Side-chain choices for a minibinder against a GntR family regulator

A protein surface that mixes exposed hydrocarbon with hydroxyl groups, backbone amides and charges poses a chemical problem: a binder must cover the nonpolar parts without leaving polar groups stripped of water and unpaired. Here that surface, formed from strands, loops and nearby helices, belongs to a GntR family transcriptional regulator from Eubacteriales.

Target sequence: MEYNARYQEIAIDIAHSIVMGEYREGEKIHGRSTLAGRYNVSPETIRRSIAILQTMGVVMVSQGVGITVVSKSMAEKFMRGFDQKAEIQVYFDELKKLMEQRRELDQKIDAHLTKIVNYTDRLASRWMDVAEIEVAKGSSAKGKTLSDLKLREKTGLTVVAVVRGGIEQFSPGAEFILDDGDILLAVGSEQGKEKLQEILR

Starting minibinder: MSQKEAIKFLLNLVKATAERIKRKQEKGENLDWDLEMLQFAVEFLELLVENADEKTFQEAVEEVGIDYDKMMKEAKKILREN

Predicted structure:
Amino acid sequence: MEYNARYQEIAIDIAHSIVMGEYREGEKIHGRSTLAGRYNVSPETIRRSIAILQTMGVVMVSQGVGITVVSKSMAEKFMRGFDQKAEIQVYFDELKKLMEQRRELDQKIDAHLTKIVNYTDRLASRWMDVAEIEVAKGSSAKGKTLSDLKLREKTGLTVVAVVRGGIEQFSPGAEFILDDGDILLAVGSEQGKEKLQEILR
Amino acid sequence: MSQKEAIKFLLNLVKATAERIKRKQEKGENLDWDLEMLQFAVEFLELLVENADEKTFQEAVEEVGIDYDKMMKEAKKILREN
Repeated sequence: MEYNARYQEIAIDIAHSIVMGEYREGEKIHGRSTLAGRYNVSPETIRRSIAILQTMGVVMVSQGVGITVVSKSMAEKFMRGFDQKAEIQVYFDELKKLMEQRRELDQKIDAHLTKIVNYTDRLASRWMDVAEIEVAKGSSAKGKTLSDLKLREKTGLTVVAVVRGGIEQFSPGAEFILDDGDILLAVGSEQGKEKLQEILR
Repeated sequence: MSQKEAIKFLLNLVKATAERIKRKQEKGENLDWDLEMLQFAVEFLELLVENADEKTFQEAVEEVGIDYDKMMKEAKKILREN
């Protein structure tokens, strides 16, 4: 406040002089040119200072009379309001700092999420090669559930559908029992495809 | 398999898995297998859709005949709650 508002500093100083009893209520204070000299500022700066004090009810400017003190209690309120405004500004600055820190954390979280998506995107590009593997007649897999065979653990493949009698059954449950002639649709590596073929043979 | 066919396949996979979970929840059955499948299907579907042009995505959705946003919201709710 004191760094950017010379006219505010002067207004506070005048209000303080009233509070301390240097000017009494009803007393005429120095004219604008005298105050300009005292504070070593332009007359315009004094006008601004006095205008604030007049607006706040601290002083009155009367043509031909000059500047008179109206109320000591209003000078006290003026000084208290100025202190509260400065205190509130500290809280606003702290809030702004905290919001910037939160924004930085959000950016880091977003960057990590993007990396996770990009790794799974590489896996998705391999989705175009769905392995189709038939359960052979006489296969040891016949009569077993998908859960019993532990295909994901053994092959790294995910069985996403089974074709039986030309009908695709999406998302077969763990309890789905394999039969000869079933065609398993599986997603994963080529090495996993070879392992699955061996299991279903 | 074309990109459109892959998207259609995953749309059907999410749909079928979510429907089975709903039926099994009514019966109090174990969902672990089905939740793993749903998680897999949702993740891969989102990746394919993110990397597909808008025409391919819209054609796939129309051919399957589903409300994509509604289906995915329901699927993600299932995953969050379980």

The binder has 82 residues, so every residue numbered above 100 belongs to the target. All structures and outcomes are computed predictions, and none is confirmed by experiment. Each step mutates the best design so far, called the incumbent, and is compared with it.

In the L13V variant, predicted recognition of the target is greatly improved. Leu13, in the binder's first helix, lies against Val160 and Ser171, whereas valine meets the ring of Phe170. The shorter, branched side chain probably lets the helix sit more comfortably on this surface. The variant becomes the incumbent.

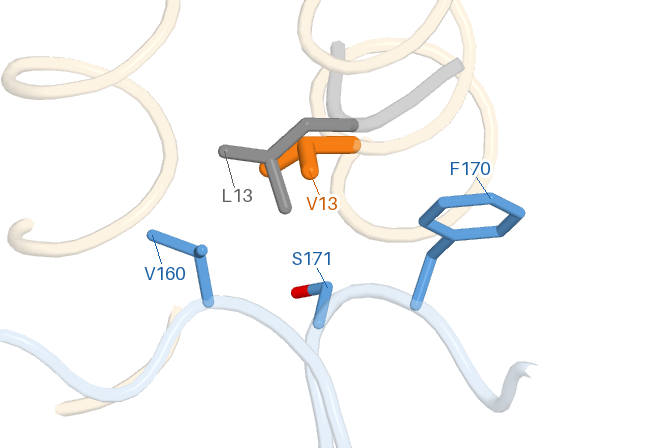
L13V is shown with the old side chain gray, the new one orange, and target residues Val160, Phe170 and Ser171 blue. Here and below, any dashes link polar atoms that lie close in one sampled model; the text follows the consensus of the predictions, so the two can differ.

Modelling L10D suggests poorer binding. Leu10, also in the first helix, rests on Trp127, but aspartate finds no lasting partner, and binder Met1 loses its packing against Met128. A carboxylate is presumably a poor substitute for hydrocarbon here. Leucine stays.

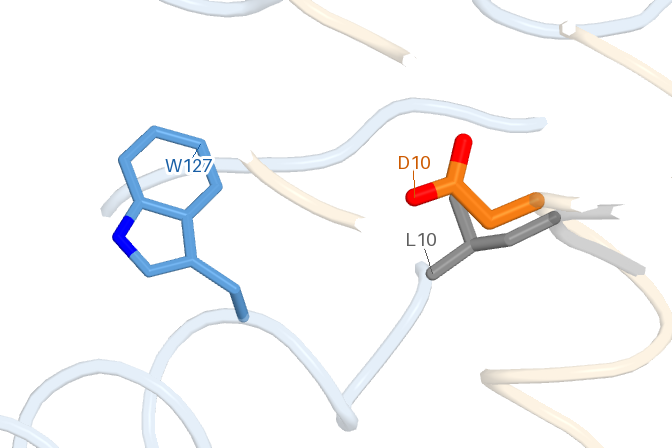
L10D is shown beside target Trp127.

For S2V, the predicted verdict is strongly destabilizing for binding. Ser2, in the binder's opening loop, only grazes Met128. Valine holds no contact, and neighbouring Met1 no longer packs against Met128 or Val130, so the harm may come from a rearranged loop. Serine is retained.

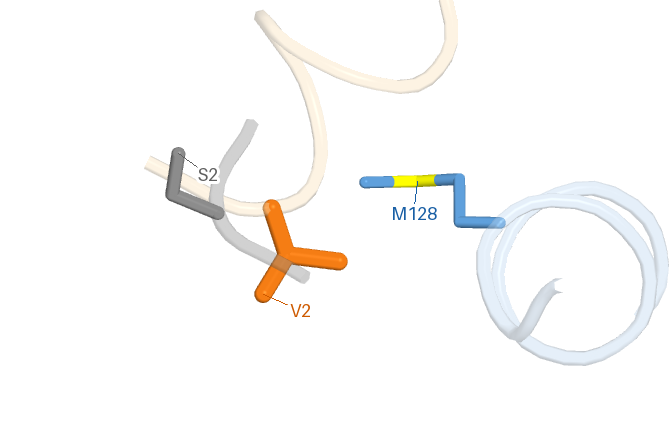
S2V is shown beside target Met128.

Variant V13W is predicted to lower affinity sharply. Valine sits against Phe170, while the tryptophan variant cannot be placed on the target with confidence. An indole is probably too large for the space, and the incumbent stands.

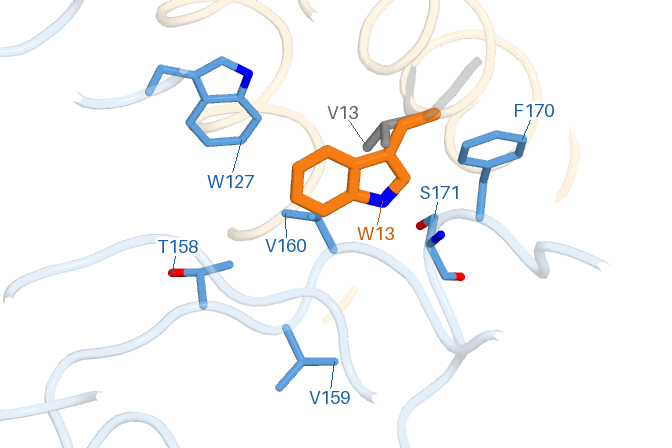
V13W is laid onto the incumbent's pose among target residues including Val160, Phe170 and Ser171.

With L10M and F40V together, predicted recognition improves. The binder shifts on the target, and position 10 trades Trp127 for Val160. In the second helix, Phe40 covers Thr158, Val160 and Val187, of which valine keeps only Thr158. Elsewhere, Val13 gains Val160, Met37 moves from Thr158 to Ser171, and Met1 loses its packing with Met128. Removing the ring may open Val160 to the first helix, but neither mutation can be credited alone. Both are carried forward.

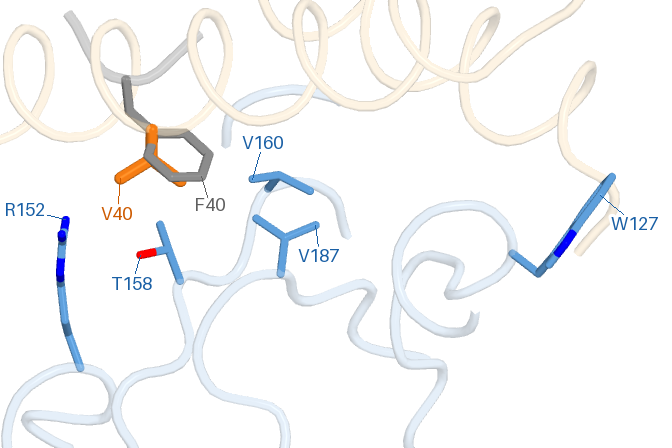
F40V is shown with target residues including Thr158, Val160 and Val187.

Modelling T17Q suggests much poorer binding. Thr17, in the first helix, forms a hydrogen bond to Ser171, and with glutamine no reliable arrangement of the complex emerges. Glutamine can also form hydrogen bonds, but its greater reach may be unsuitable for so close a partner. Threonine stays.

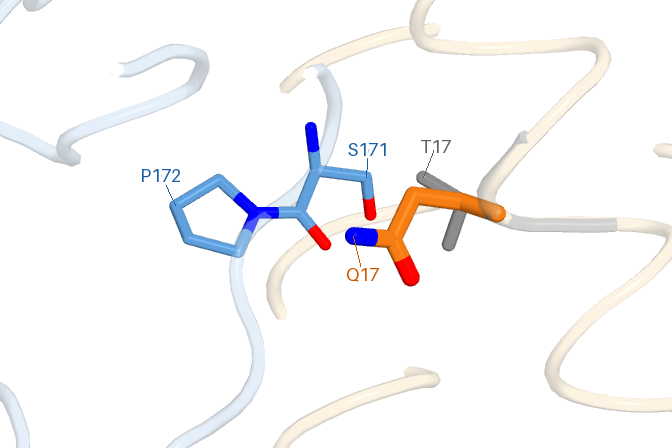
T17Q is laid onto the incumbent's pose beside target Ser171 and Pro172.

For F9L, the predicted verdict is stabilizing for binding. Phe9, in the first helix, touches Glu168, Phe170 and Leu185. Leucine keeps the latter two and exchanges the glutamate for Val130. This wholly nonpolar set of neighbours plausibly suits a hydrocarbon side chain better, and Leu9 joins the incumbent.

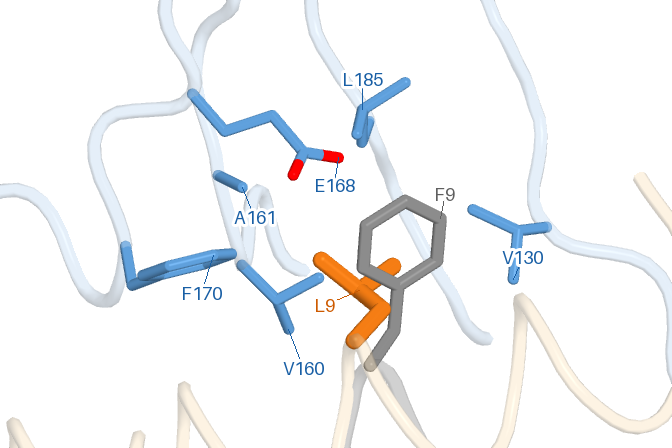
F9L is shown with target residues including Val130, Glu168, Phe170 and Leu185.

Variant W33N is expected to lower affinity. Trp33, in the second helix, spreads across Leu146, Ser147, Gly173 and Ala174 and forms a hydrogen bond to the backbone of Pro172. Asparagine merely brushes Ala174. Binder Met37 regains Thr158, but this apparently cannot replace the broad face of the indole. Tryptophan is kept.

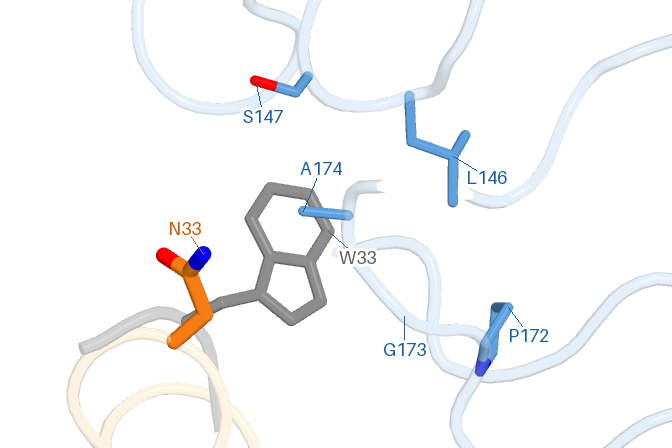
W33N is shown with target Leu146, Ser147, Pro172, Gly173 and Ala174.

In the R20Q variant, predicted recognition is about equal to the incumbent's. Arg20, in the first helix, lies against Ser171 and forms hydrogen bonds to its side chain and backbone, while glutamine makes no persistent contact. The contacts do not explain why this loss costs so little, although exposed hydrogen bonds often gain little over bonds to water. Arginine remains.

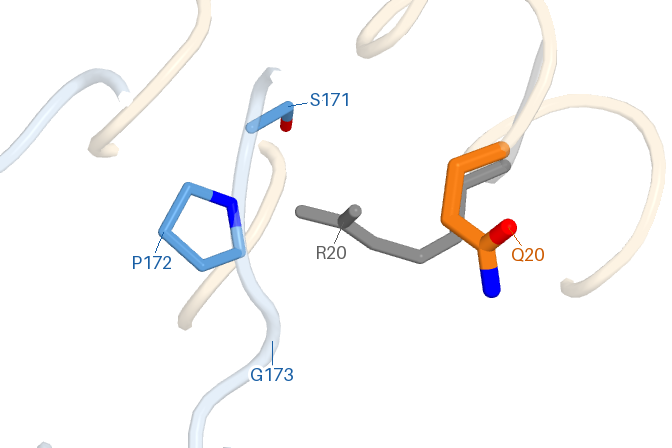
R20Q is shown with target Ser171, Pro172 and Gly173.

Modelling L9Y with F44L suggests much poorer binding. Tyr9 keeps Phe170 and Leu185 and gains a hydrogen bond and packing with Glu168, but gives up Val130. Phe44, in the second helix, covers Met128, Val130 and Val187, whereas leucine reaches only Val187. Both positions thus withdraw from Val130, which may outweigh the new bond, though the blame cannot be divided. Neither mutation is kept.

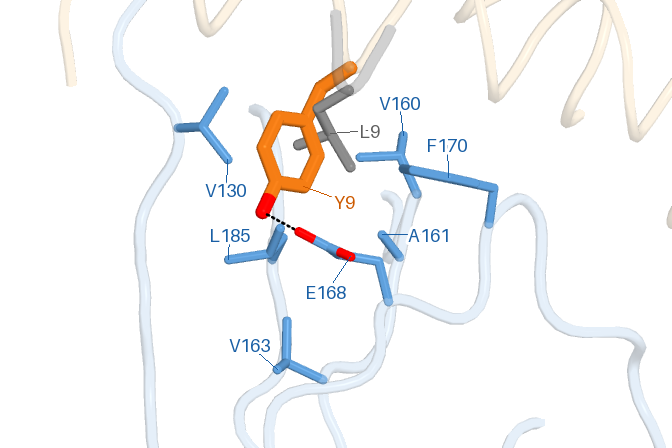
L9Y is shown with target residues including Val130, Glu168, Phe170 and Leu185.

For M37V, the predicted verdict is roughly neutral. Met37 extends from the second helix to Val160 and Ser171, while valine only skims Thr158, Val159 and Ser171. The methionine may be dispensable because binder Met10 and Val13 also cover Val160. The incumbent is unchanged.

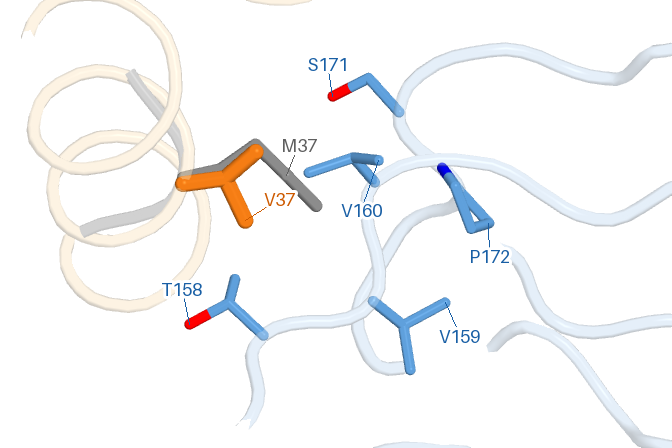
M37V is shown with target residues including Thr158, Val159, Val160 and Ser171.

Variant V13L is predicted to lower affinity greatly. The restored leucine touches Val160 and Ser171 but leaves Phe170. In addition, Met10 loses Val160 and Phe44 loses Val130, suggesting that one extra carbon can disturb the seating of both helices. This agrees with the first step, and valine stays.

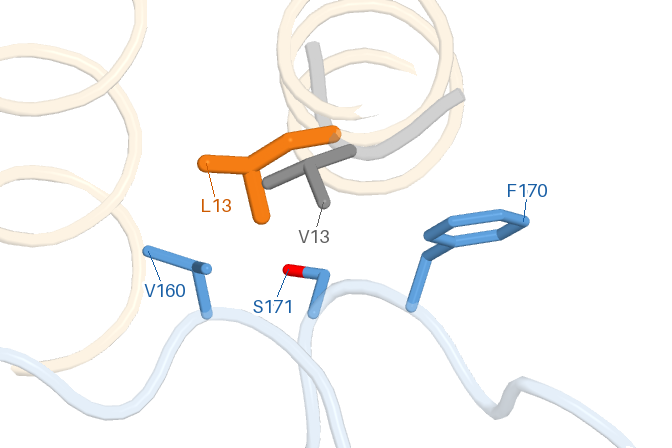
V13L is shown with target Val160, Phe170 and Ser171.

In the E36D variant, predicted recognition is essentially unchanged. Either acid at this second-helix position lies against Arg152 and forms a salt bridge with it. The flexible arginine can probably accommodate both lengths. The incumbent keeps glutamate.

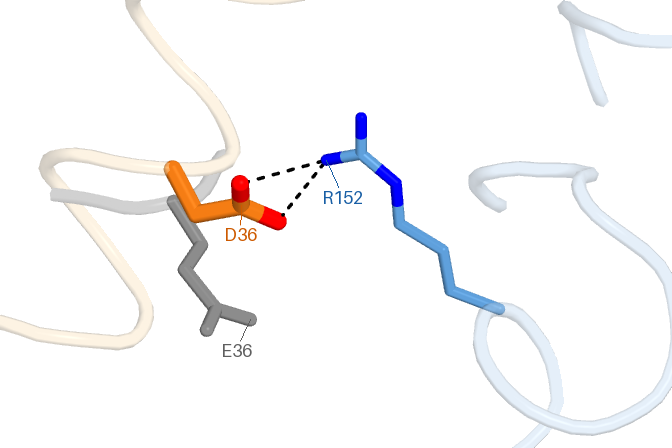
E36D is shown beside target Arg152.

Modelling L47E suggests about the same binding. Leu47, in the second helix, has only a glancing contact with Met128, and glutamate is similarly loose against Arg122, Arg126 and Met128. No salt bridge forms despite the nearby arginines, as might be expected at a solvent-exposed rim. Leucine remains.

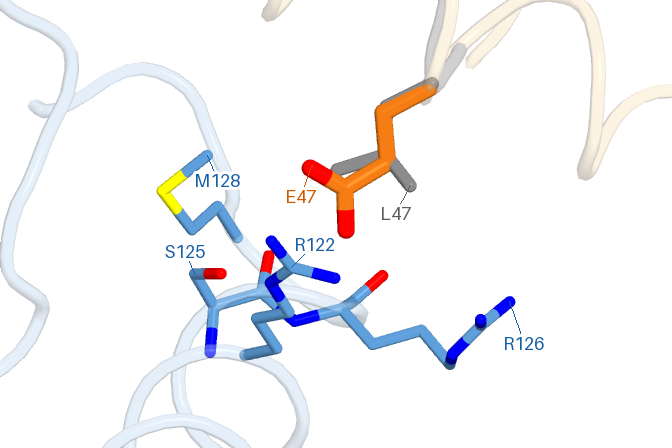
L47E is shown with target Arg122, Ser125, Arg126 and Met128.

For E36K with V40K, the predicted verdict is strongly destabilizing for binding. In the incumbent, Glu36 pairs with Arg152 and Val40 rests on Thr158, but the variant has no dependable placement. Lys36 may repel the arginine, and Lys40 may force a charge into a tight space. This step cannot separate those explanations, and both mutations are set aside.

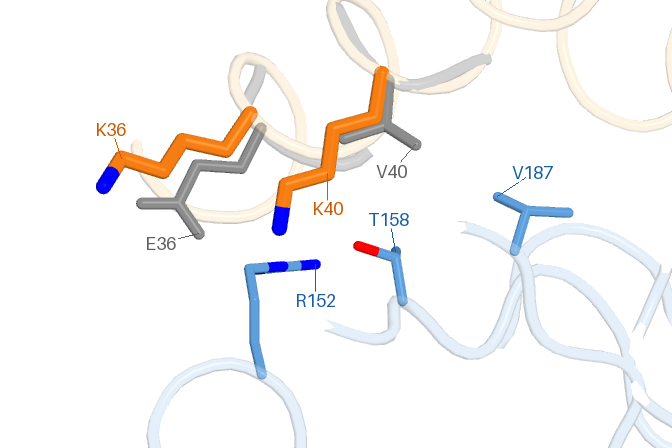
E36K and V40K are laid onto the incumbent's pose with target Arg152, Thr158 and Val187.

Variant M37I is expected to roughly preserve affinity. Isoleucine replaces the packing against Val160 and Ser171 with faint contacts to Thr158, Val159, Ser171 and Pro172, while binder Met1 picks up Glu132. As with valine, the position appears tolerant of another nonpolar shape. Methionine is retained.

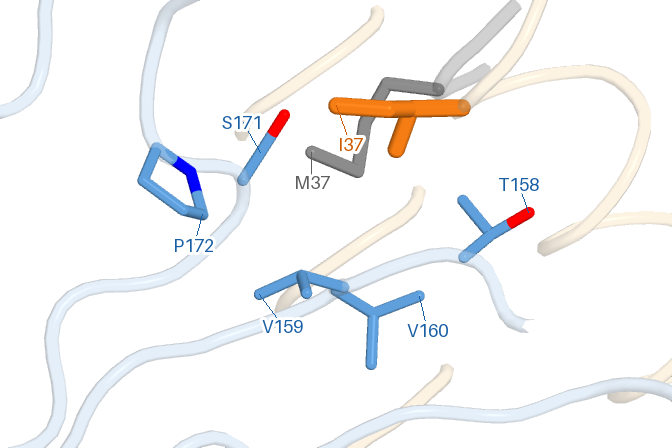
M37I is shown with target Thr158, Val159, Val160, Ser171 and Pro172.

With M10I and L47I together, predicted recognition is about level with the incumbent's. Met10 sits against Val160, whereas isoleucine scarcely reaches Val160 and Val187. Position 47 exchanges a light touch on Met128 for equally light ones on Arg122, Arg126 and Trp127. Both mutations seem tolerated, although opposing effects could cancel. Neither is adopted.

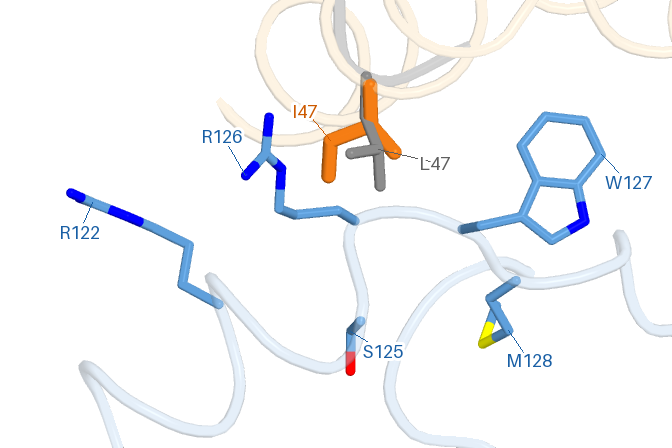
L47I is shown with target residues including Arg122, Arg126, Trp127 and Met128.

The best design of the series carries F9L, L10M, L13V and F40V. Its modelled interface is confident, and its predicted binding is far better than that of the start.

Final sequence: MSQKEAIKLMLNVVKATAERIKRKQEKGENLDWDLEMLQVAVEFLELLVENADEKTFQEAVEEVGIDYDKMMKEAKKILREN

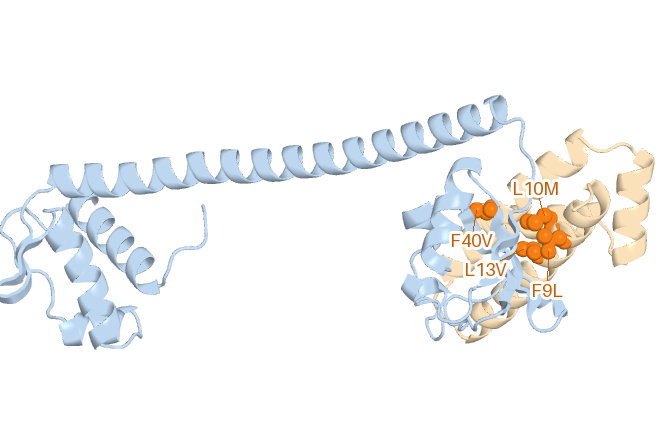
The final complex is shown with the target pale blue, the binder pale orange, and side chains that differ from the start as orange spheres.

The predictions favor a first helix that meets target Val130, Val160, Phe170 and Leu185 with modestly sized nonpolar side chains: leucine at 9, a hydrophobic residue such as methionine at 10 and, most clearly, valine at 13. They also favor threonine at 17, bonded to Ser171, and serine at 2 in the opening loop. On the second helix, they support tryptophan at 33 and accept either acid at 36, opposite Arg152. Valine at 40 and phenylalanine at 44 belong to the preferred design, though the evidence for each comes only from paired mutations. Positions 20, 37 and 47 tolerate the substitutions tried.

The same predictions argue against leucine or tryptophan at 13, aspartate at 10, valine at 2, glutamine at 17 and asparagine at 33. They also disfavor lysines at 36 and 40 together, and the pairing of Tyr9 with Leu44, which withdraws nonpolar cover from target Val130.